# Editing a minibinder against a DUF559 domain-containing protein

The target was a DUF559 domain-containing protein from Bacteroidota.

Target sequence: MRRKIIPYNSYLKKYAKKLRKTMTFSEVRLWNELKNGQMMGYDFDRQRMIGKYIVDFYCKDLKLALEVDGITHLEEQVAVRDSIRQKELESTGVSFLRFDALLIINKVELPLREIEEWIQLFEQKNGVGEFVKRKRLALEKRRLGKG

Starting binder: ARRLLERRYRELRGRLRDPEDRREPDFARRTILRAIDDLDDEDDFTDEDVESNFTEFMAYLRILQEERRRRQ

This is the structural model for those sequences.
């Protein structure tokens, strides 16, 4: 044994799990459409820690956070704290899109269109990375091939 | 988490009298399993996640059933 490293990965993983919140059905439904780069080739992390806060979904390349406002009032009683949190994160350059859980459950295509439109405006101003272009092309070929 | 998910949604399904109503928990179960199947670490979706998921789904189902009753 040449190297004895304290397993910082397991320590950090346990700590991160303590900080993350649980996923609701609406969040699972949205995640199914974001995972694997499905949103225009962009990678979204679920329950990402940014500073001292956790956001429902986050794309680093876009600095875009997505938040789902749940039916069960998971965050409604803390609207003031949510406003403070959002303003702090926005001051670091993070953009936010927020959606009602019922909208996601009933008509997920509408939130997805809004996200796509936001990304299109972002790309008009900032361009498209080569990795994202390749991922998007691969996704397009897969959809056409499945028919 | 898969075992708790299966039990929760099976029990819900069994309490629904109308076969058409049973499509909702079947859809929910499939939706959640699709998400779990793509996770690298199954510990990333825990029993607490299943409970949170089920709680919101129950709230949604109540809203849907109230709408259907009003249309009758």
């Amino acid at each position: 044994m040449r190297r004895k490293i304290i397993p910082y990965n397991s320590y950090l993983k346990k700590y991160a799990k303590k900080l993350r919140k649980t996923m609701t059905f609406s969040e699972v439904r949205l995640w199914n459409e974001l995972k694997n780069g499905q949103m225009m080739g962009y990678d979204f992390d679920r329950q990402r820690m940014i500073g001292k806060y956790i956001v429902d979904f986050y794309c680093k390349d876009l600095k875009l956070a997505l938040e789902v406002d749940g039916i069960t009032h998971l965050e409604e009683q803390v609207a003031v704290r949510d406003s403070i949190r959002q303003k702090e994160l926005e001051s670091t350059g993070v953009s936010f899109l927020r959606f009602d859980a019922l909208l996601i459950i009933n008509k997920v295509e509408l939130p997805l269109r809004e996200i796509e439109e936001w990304i299109q405006l972002f790309e008009q101003k900032n361009g498209v990375g080569e990795f994202v272009k390749r991922k998007r092309l691969a996704l397009e070929k897969r959809r056409l091939g499945k028919g | 988490a898969r075992r708790l998910l299966e039990r929760r949604y099976r029990e819900l399904r069994g309490r629904l009298r109308d076969p058409e109503d049973r499509r909702e928990p079947d859809f929910a179960r499939r939706t959640i399993l699709r998400a779990i199947d793509d996770l690298d670490d199954e510990d990333d979706f825990t029993d607490e996640d299943v409970e949170s998921n089920f709680t919101e789904f129950m709230a949604y189902l109540r809203i849907l059933q109230e709408e259907r009753r009003r249309r009758q």

All structures and binding effects here were computed, not measured, and would need confirming by experiment.

## Candidate 1: p.Arg34His

The edit p.Arg34His left predicted binding about the same, so the starting design remained the running best. Histidine lost arginine's salt bridge to target Glu33 and its hydrogen bond to the Asn32 backbone, but still touched Asn32. It also removed a positive charge beside target Lys35, which may have offset those losses.

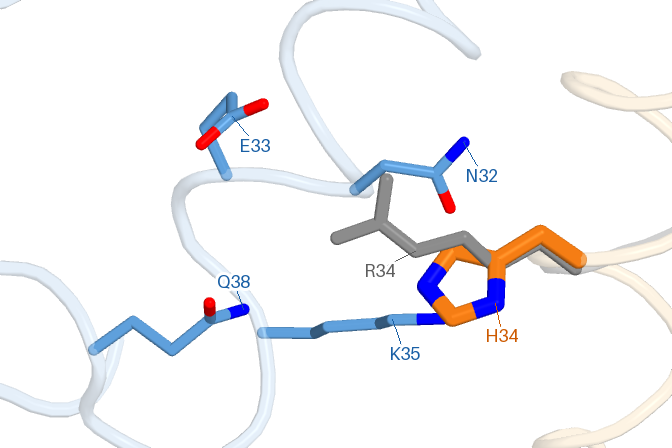
Close-up of p.Arg34His, with the old side chain gray, the new one orange, and target Asn32, Glu33 and Lys35 blue. These views use one predicted model apiece and draw its polar contacts as dashes; the discussion ignores those that don't recur across predictions.

## Candidate 2: p.Thr31Ser and p.Asp38Glu

Together, p.Thr31Ser and p.Asp38Glu were predicted to impair binding. Serine gave up threonine's packing against target Phe25 and Arg29, and binder Ile32 also lost touch with Phe25. Binder Glu38 traded the salt bridge with target Lys35 for a hydrogen bond to Asn36. Either edit could have been responsible.

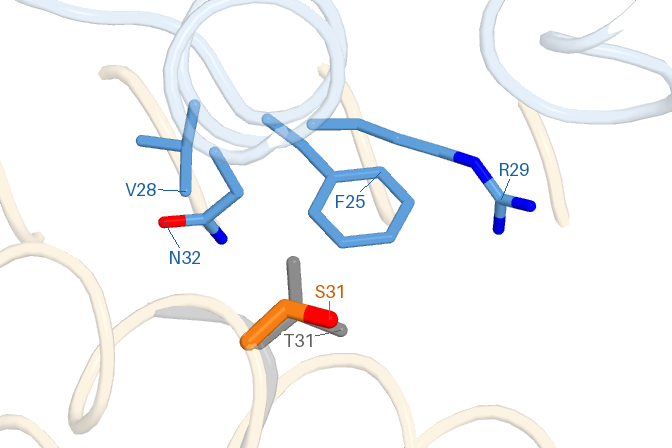
The p.Thr31Ser site with target Phe25, Val28, Arg29 and Asn32.

## Candidate 3: p.Glu56Met

With p.Glu56Met, the modelled interaction got much weaker. The glutamate had hydrogen-bonded to target Thr24 and Ser26 and to the backbone of Phe25 and Ser26. Methionine lacks the carboxylate that accepted those bonds, probably explaining why the binder could no longer be placed reliably.

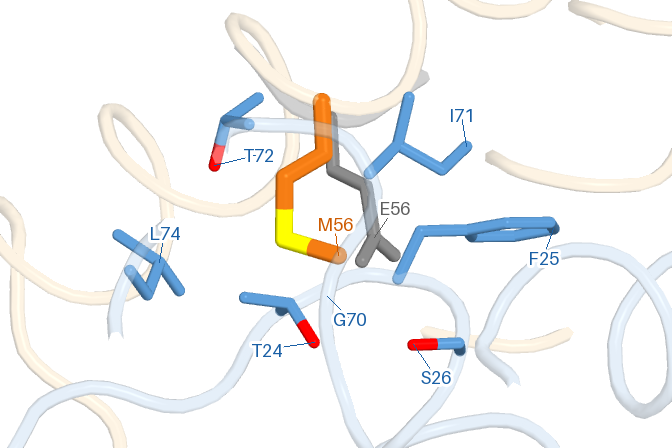
The p.Glu56Met variant overlaid on the earlier pose, beside target Thr24, Phe25 and Ser26.

## Candidate 4: p.Ile32Gln

The edit p.Ile32Gln was predicted to impair binding severely. Isoleucine had rested against target Phe25, whereas the variant had no dependable bound arrangement. A polar amide was presumably a poor partner for that aromatic ring.

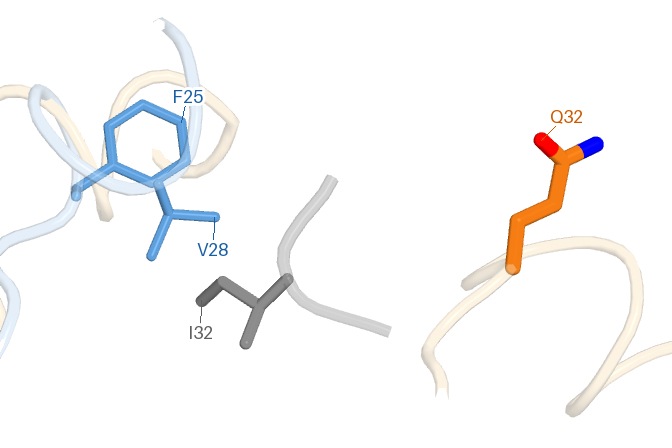
The p.Ile32Gln variant on the earlier pose, with target Phe25 and Val28.

## Candidate 5: p.Ala35Arg

Predicted binding fell sharply with p.Ala35Arg. Alanine had contributed only a hydrogen bond from its backbone to target Asn32, and the variant's placement was too uncertain to assign contacts. The site may have been unable to accommodate a long, positively charged side chain.

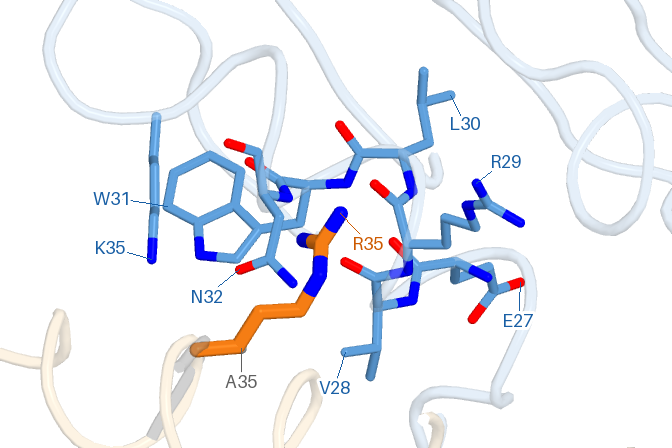
An overlay of p.Ala35Arg on the earlier pose, near target Val28, Trp31 and Asn32.

## Candidate 6: p.Asp41Glu and p.Glu56Gly

Combining p.Asp41Glu with p.Glu56Gly made the modelled interaction far weaker, leaving no trustworthy complex. Binder Asp41, in a loop, had only grazed target Lys13 and Lys17. The likelier cause was removal of the binder's hydrogen-bonding Glu56 side chain, though neither edit was tested alone.

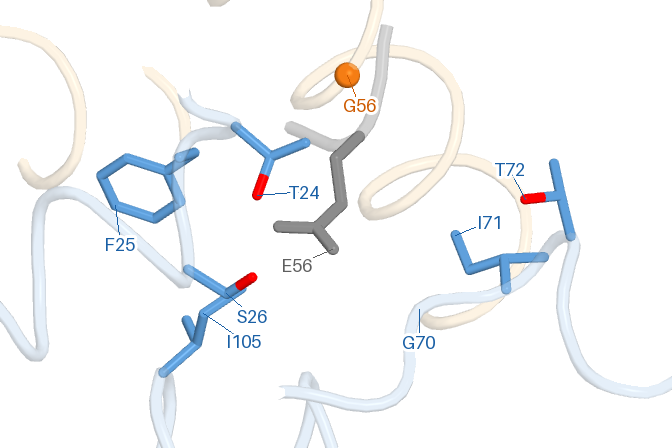
The p.Glu56Gly site with target Thr24, Phe25, Ser26 and Ile71.

## Candidate 7: p.Ile32Leu and p.Arg34Glu

The pair p.Ile32Leu and p.Arg34Glu was predicted to impair binding greatly, and the binder's position became uncertain. Leucine's different branching may have fitted target Phe25 poorly, while glutamate could have turned the salt bridge with target Glu33 into repulsion. Their effects could not be separated.

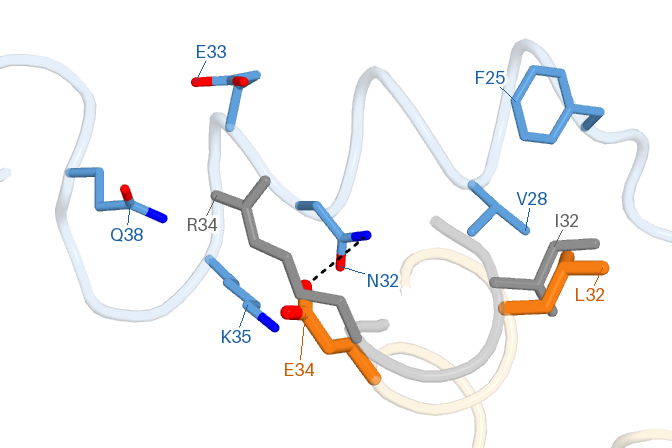
The edits p.Ile32Leu and p.Arg34Glu with target Phe25, Asn32, Glu33 and Lys35.

## Candidate 8: p.Ala35Lys

The modelled interaction got much weaker with p.Ala35Lys. No reliable complex showed what became of the backbone bond to target Asn32, but the resemblance to the arginine result suggested that positive charge was unwelcome here.

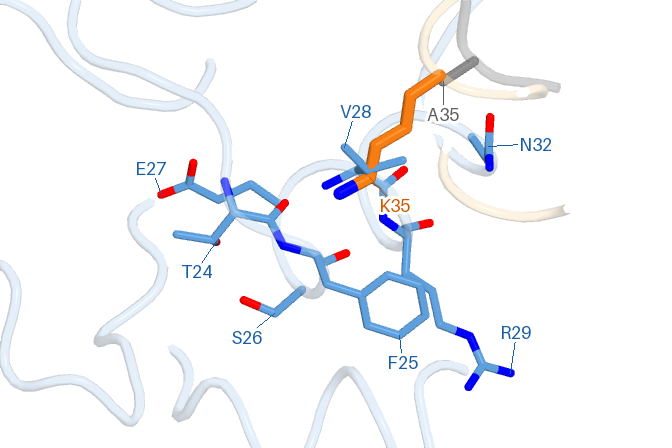
The p.Ala35Lys variant laid over the earlier pose, with target Val28, Arg29 and Asn32.

## Candidate 9: p.Thr31Val

The edit p.Thr31Val was predicted to improve binding, and this candidate became the running best. Like threonine, valine lay against target Phe25 and Arg29 and hydrogen-bonded through its backbone to Asn32, so the contacts alone did not explain the gain. Replacing a hydroxyl with a methyl plausibly suited the aromatic neighbour while preserving the branched shape.

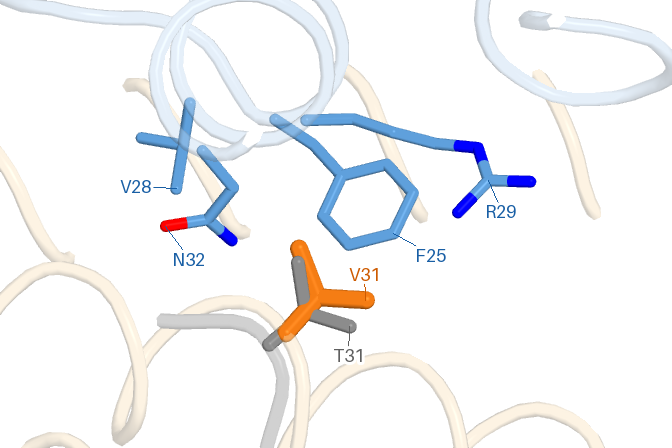
The p.Thr31Val site with target Phe25, Arg29 and Asn32.

## Candidate 10: p.Arg34His and p.Ala35Gly

Adding p.Arg34His and p.Ala35Gly to the new running best weakened the modelled interaction. The salt bridge to target Glu33 disappeared, although histidine gained packing against target Lys35 and binder Asp38 gained a hydrogen bond to target Asn36. Because histidine alone had been roughly neutral earlier, suspicion fell on glycine, which kept the backbone bond to target Asn32 but may have loosened the binder's second helix.

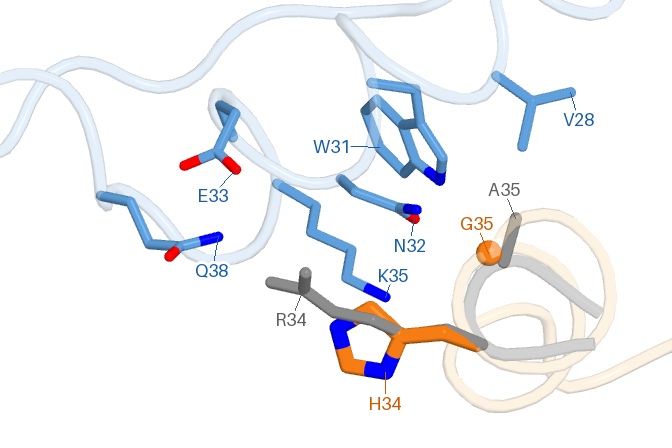
The edits p.Arg34His and p.Ala35Gly with target Trp31, Asn32, Glu33 and Lys35.

## Candidate 11: p.Phe27Trp and p.Thr46Trp

A large loss of predicted binding followed p.Phe27Trp and p.Thr46Trp. Binder Phe27 had leaned on target Phe25 and Arg29, while binder Thr46, in a loop, had made no lasting target contact. Either tryptophan might have crowded the interface or disturbed the fold, but without a credible complex the cause remained open.

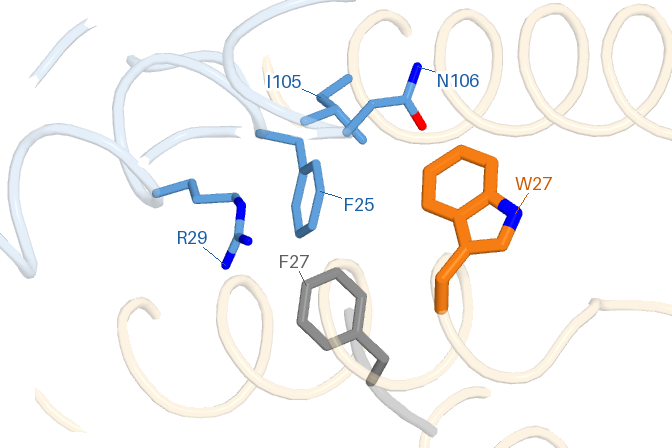
An overlay of p.Phe27Trp on the earlier pose, with target Phe25, Arg29 and Ile105.

## Candidate 12: p.Glu56Lys

The charge reversal p.Glu56Lys was predicted to impair binding heavily, and no convincing bound position emerged. Lysine's side chain donates hydrogen bonds, so it probably could not replace glutamate as an acceptor for the target's Phe25 and Ser26 backbone.

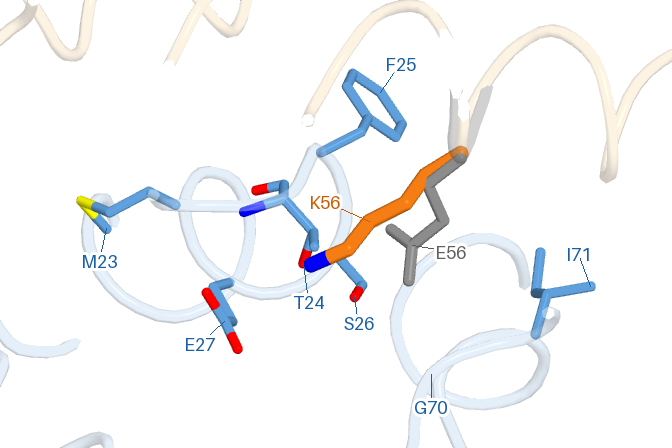
The p.Glu56Lys variant on the earlier pose, beside target Thr24, Phe25 and Ser26.

## Candidate 13: p.Glu56Lys and p.Ile63Glu

When p.Glu56Lys came with p.Ile63Glu, the modelled interaction was again far weaker than the running best, and its geometry was unresolved. Binder Ile63 had made a hydrophobic contact with target Leu102, an unlikely role for glutamate. Lysine alone had already caused a large loss, however, which obscured any further cost.

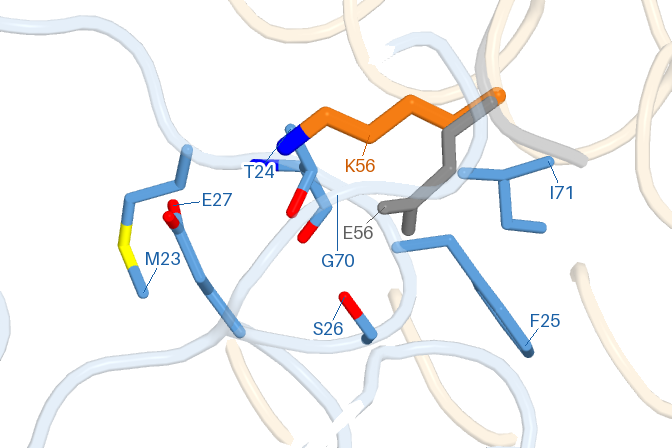
The p.Glu56Lys edit from this pair, overlaid on the earlier pose near target Thr24, Ser26 and Ile71.

## Candidate 14: p.Phe57Trp

Predicted binding dropped steeply with p.Phe57Trp. The phenylalanine, on the binder's third helix, had sat against target Phe25. The variant could not be positioned with confidence, perhaps because the larger indole did not fit among the binder residues surrounding that ring.

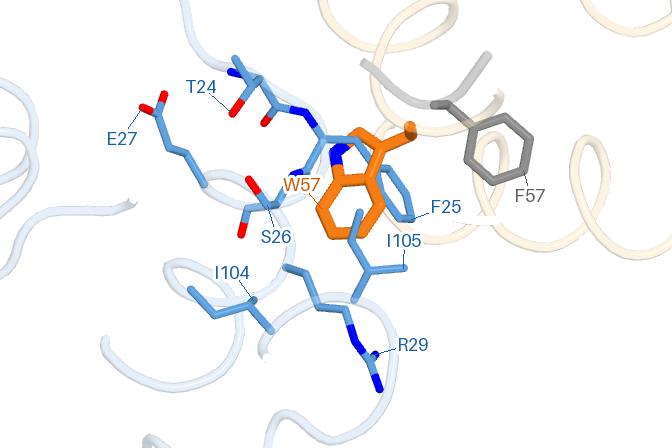
The p.Phe57Trp variant on the earlier pose, with target Phe25, Arg29 and Ile105.

## Candidate 15: p.Ser52Gly and p.Glu56Asp

The edits p.Ser52Gly and p.Glu56Asp made the modelled interaction much weaker. Glycine lost serine's hydrogen bond to target Thr22. Aspartate still touched target Thr24 and bonded to the Phe25 backbone, but lost the hydrogen bonds to Thr24 and Ser26 and the contact with Ile71. Neighbouring contacts also rearranged. This suggested that glutamate's reach mattered as well as its charge, although glycine may have contributed to the loss.

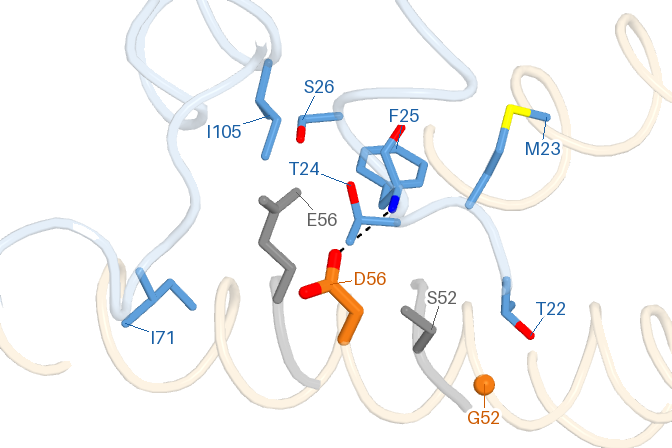
The edits p.Ser52Gly and p.Glu56Asp with target Thr22, Thr24, Phe25 and Ser26.

## Candidate 16: p.Asp38Gln and p.Glu56Arg

Introducing p.Asp38Gln and p.Glu56Arg was predicted to impair binding severely, with no well-defined complex. Glutamine removed the charge that had paired with target Lys35, and arginine removed the carboxylate that had engaged target Thr24 through Ser26. Earlier results made arginine the stronger suspect.

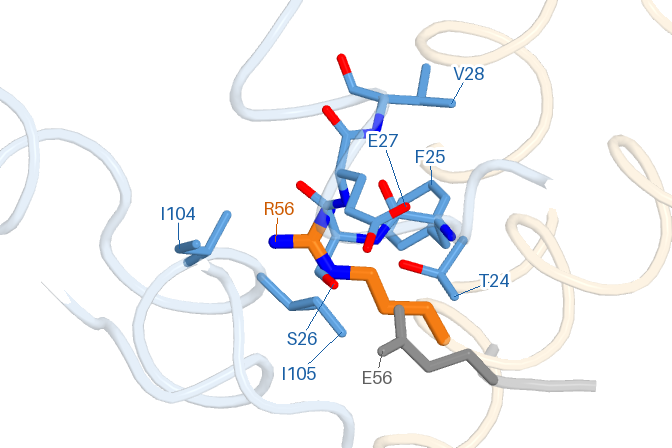
An overlay of p.Glu56Arg on the earlier pose, with target Thr24, Phe25 and Ser26.

## Candidate 17: p.Pro25Val and p.Ala35Phe

With p.Pro25Val and p.Ala35Phe, the modelled interaction got stronger, and both edits joined the running best. Binder Phe35 kept the backbone bond to target Asn32 and reached Met23, Val28, Trp31 and Arg46, a largely hydrophobic patch that alanine had not touched. That packing was the likeliest explanation. Binder position 25 had no persistent target contact before or after, but replacing its proline could have affected the second helix.

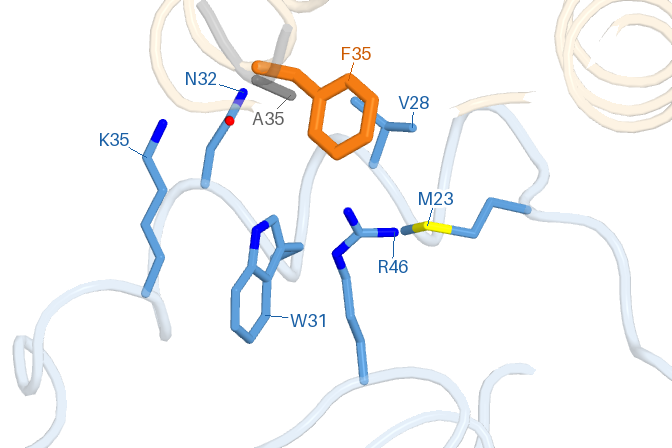
The p.Ala35Phe site with target Met23, Val28, Trp31 and Arg46.

## Candidate 18: p.Asn53Ala

The edit p.Asn53Ala was predicted to improve binding and was carried forward. Alanine lost asparagine's contact with target Thr24, kept the one with Phe25 and formed a backbone-to-backbone hydrogen bond with Met23. Binder Ser52 also gained a bond to the Met23 backbone, and binder Tyr60 gained packing against target Asn106. The smaller, helix-favouring residue may have let the third helix settle closer.

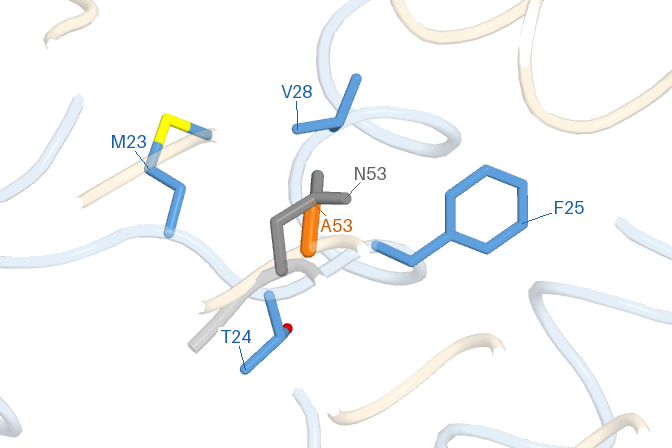
The p.Asn53Ala site with target Met23, Thr24 and Phe25.

## The resulting design and what the predictions favoured

The overall best carried p.Pro25Val, p.Thr31Val, p.Ala35Phe and p.Asn53Ala. Its interface was modelled with confidence, and its predicted binding was far better than the starting design's.

Final binder: ARRLLERRYRELRGRLRDPEDRREVDFARRVILRFIDDLDDEDDFTDEDVESAFTEFMAYLRILQEERRRRQ

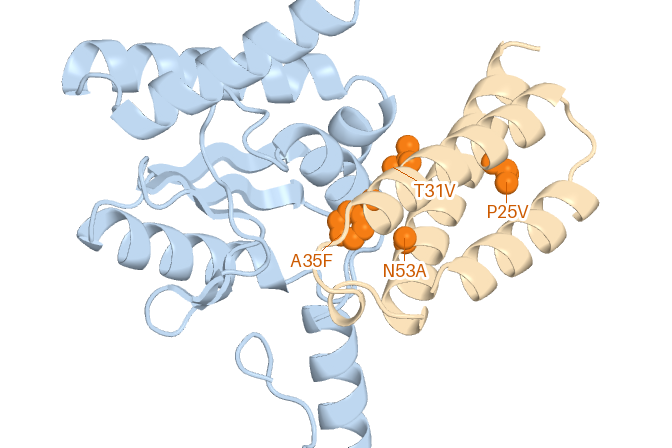
The whole final complex, with the target pale blue, the binder pale orange and the changed side chains as orange spheres.

The predictions favoured a close hydrophobic fit around target Phe25, supplied by binder Phe27, Ala28, Val31, Ile32, Ala53 and Phe57. Valine was preferred to threonine at 31 and alanine to asparagine at 53, while an aromatic ring at 35 appeared to suit the patch around target Trp31.

The polar anchor was binder Glu56, bonded to target Thr24 through Ser26, and every candidate that replaced it had much weaker predicted binding. Binder Asp38, Ser52, Tyr60 and Ile63 added contacts whose individual value was not isolated, while Arg34 tolerated histidine.

The predictions argued against positive charge at binder positions 35 and 56, a polar amide at 32 and a larger ring at 57. Less certainly, they also disfavoured serine at 31 and glycine at 35.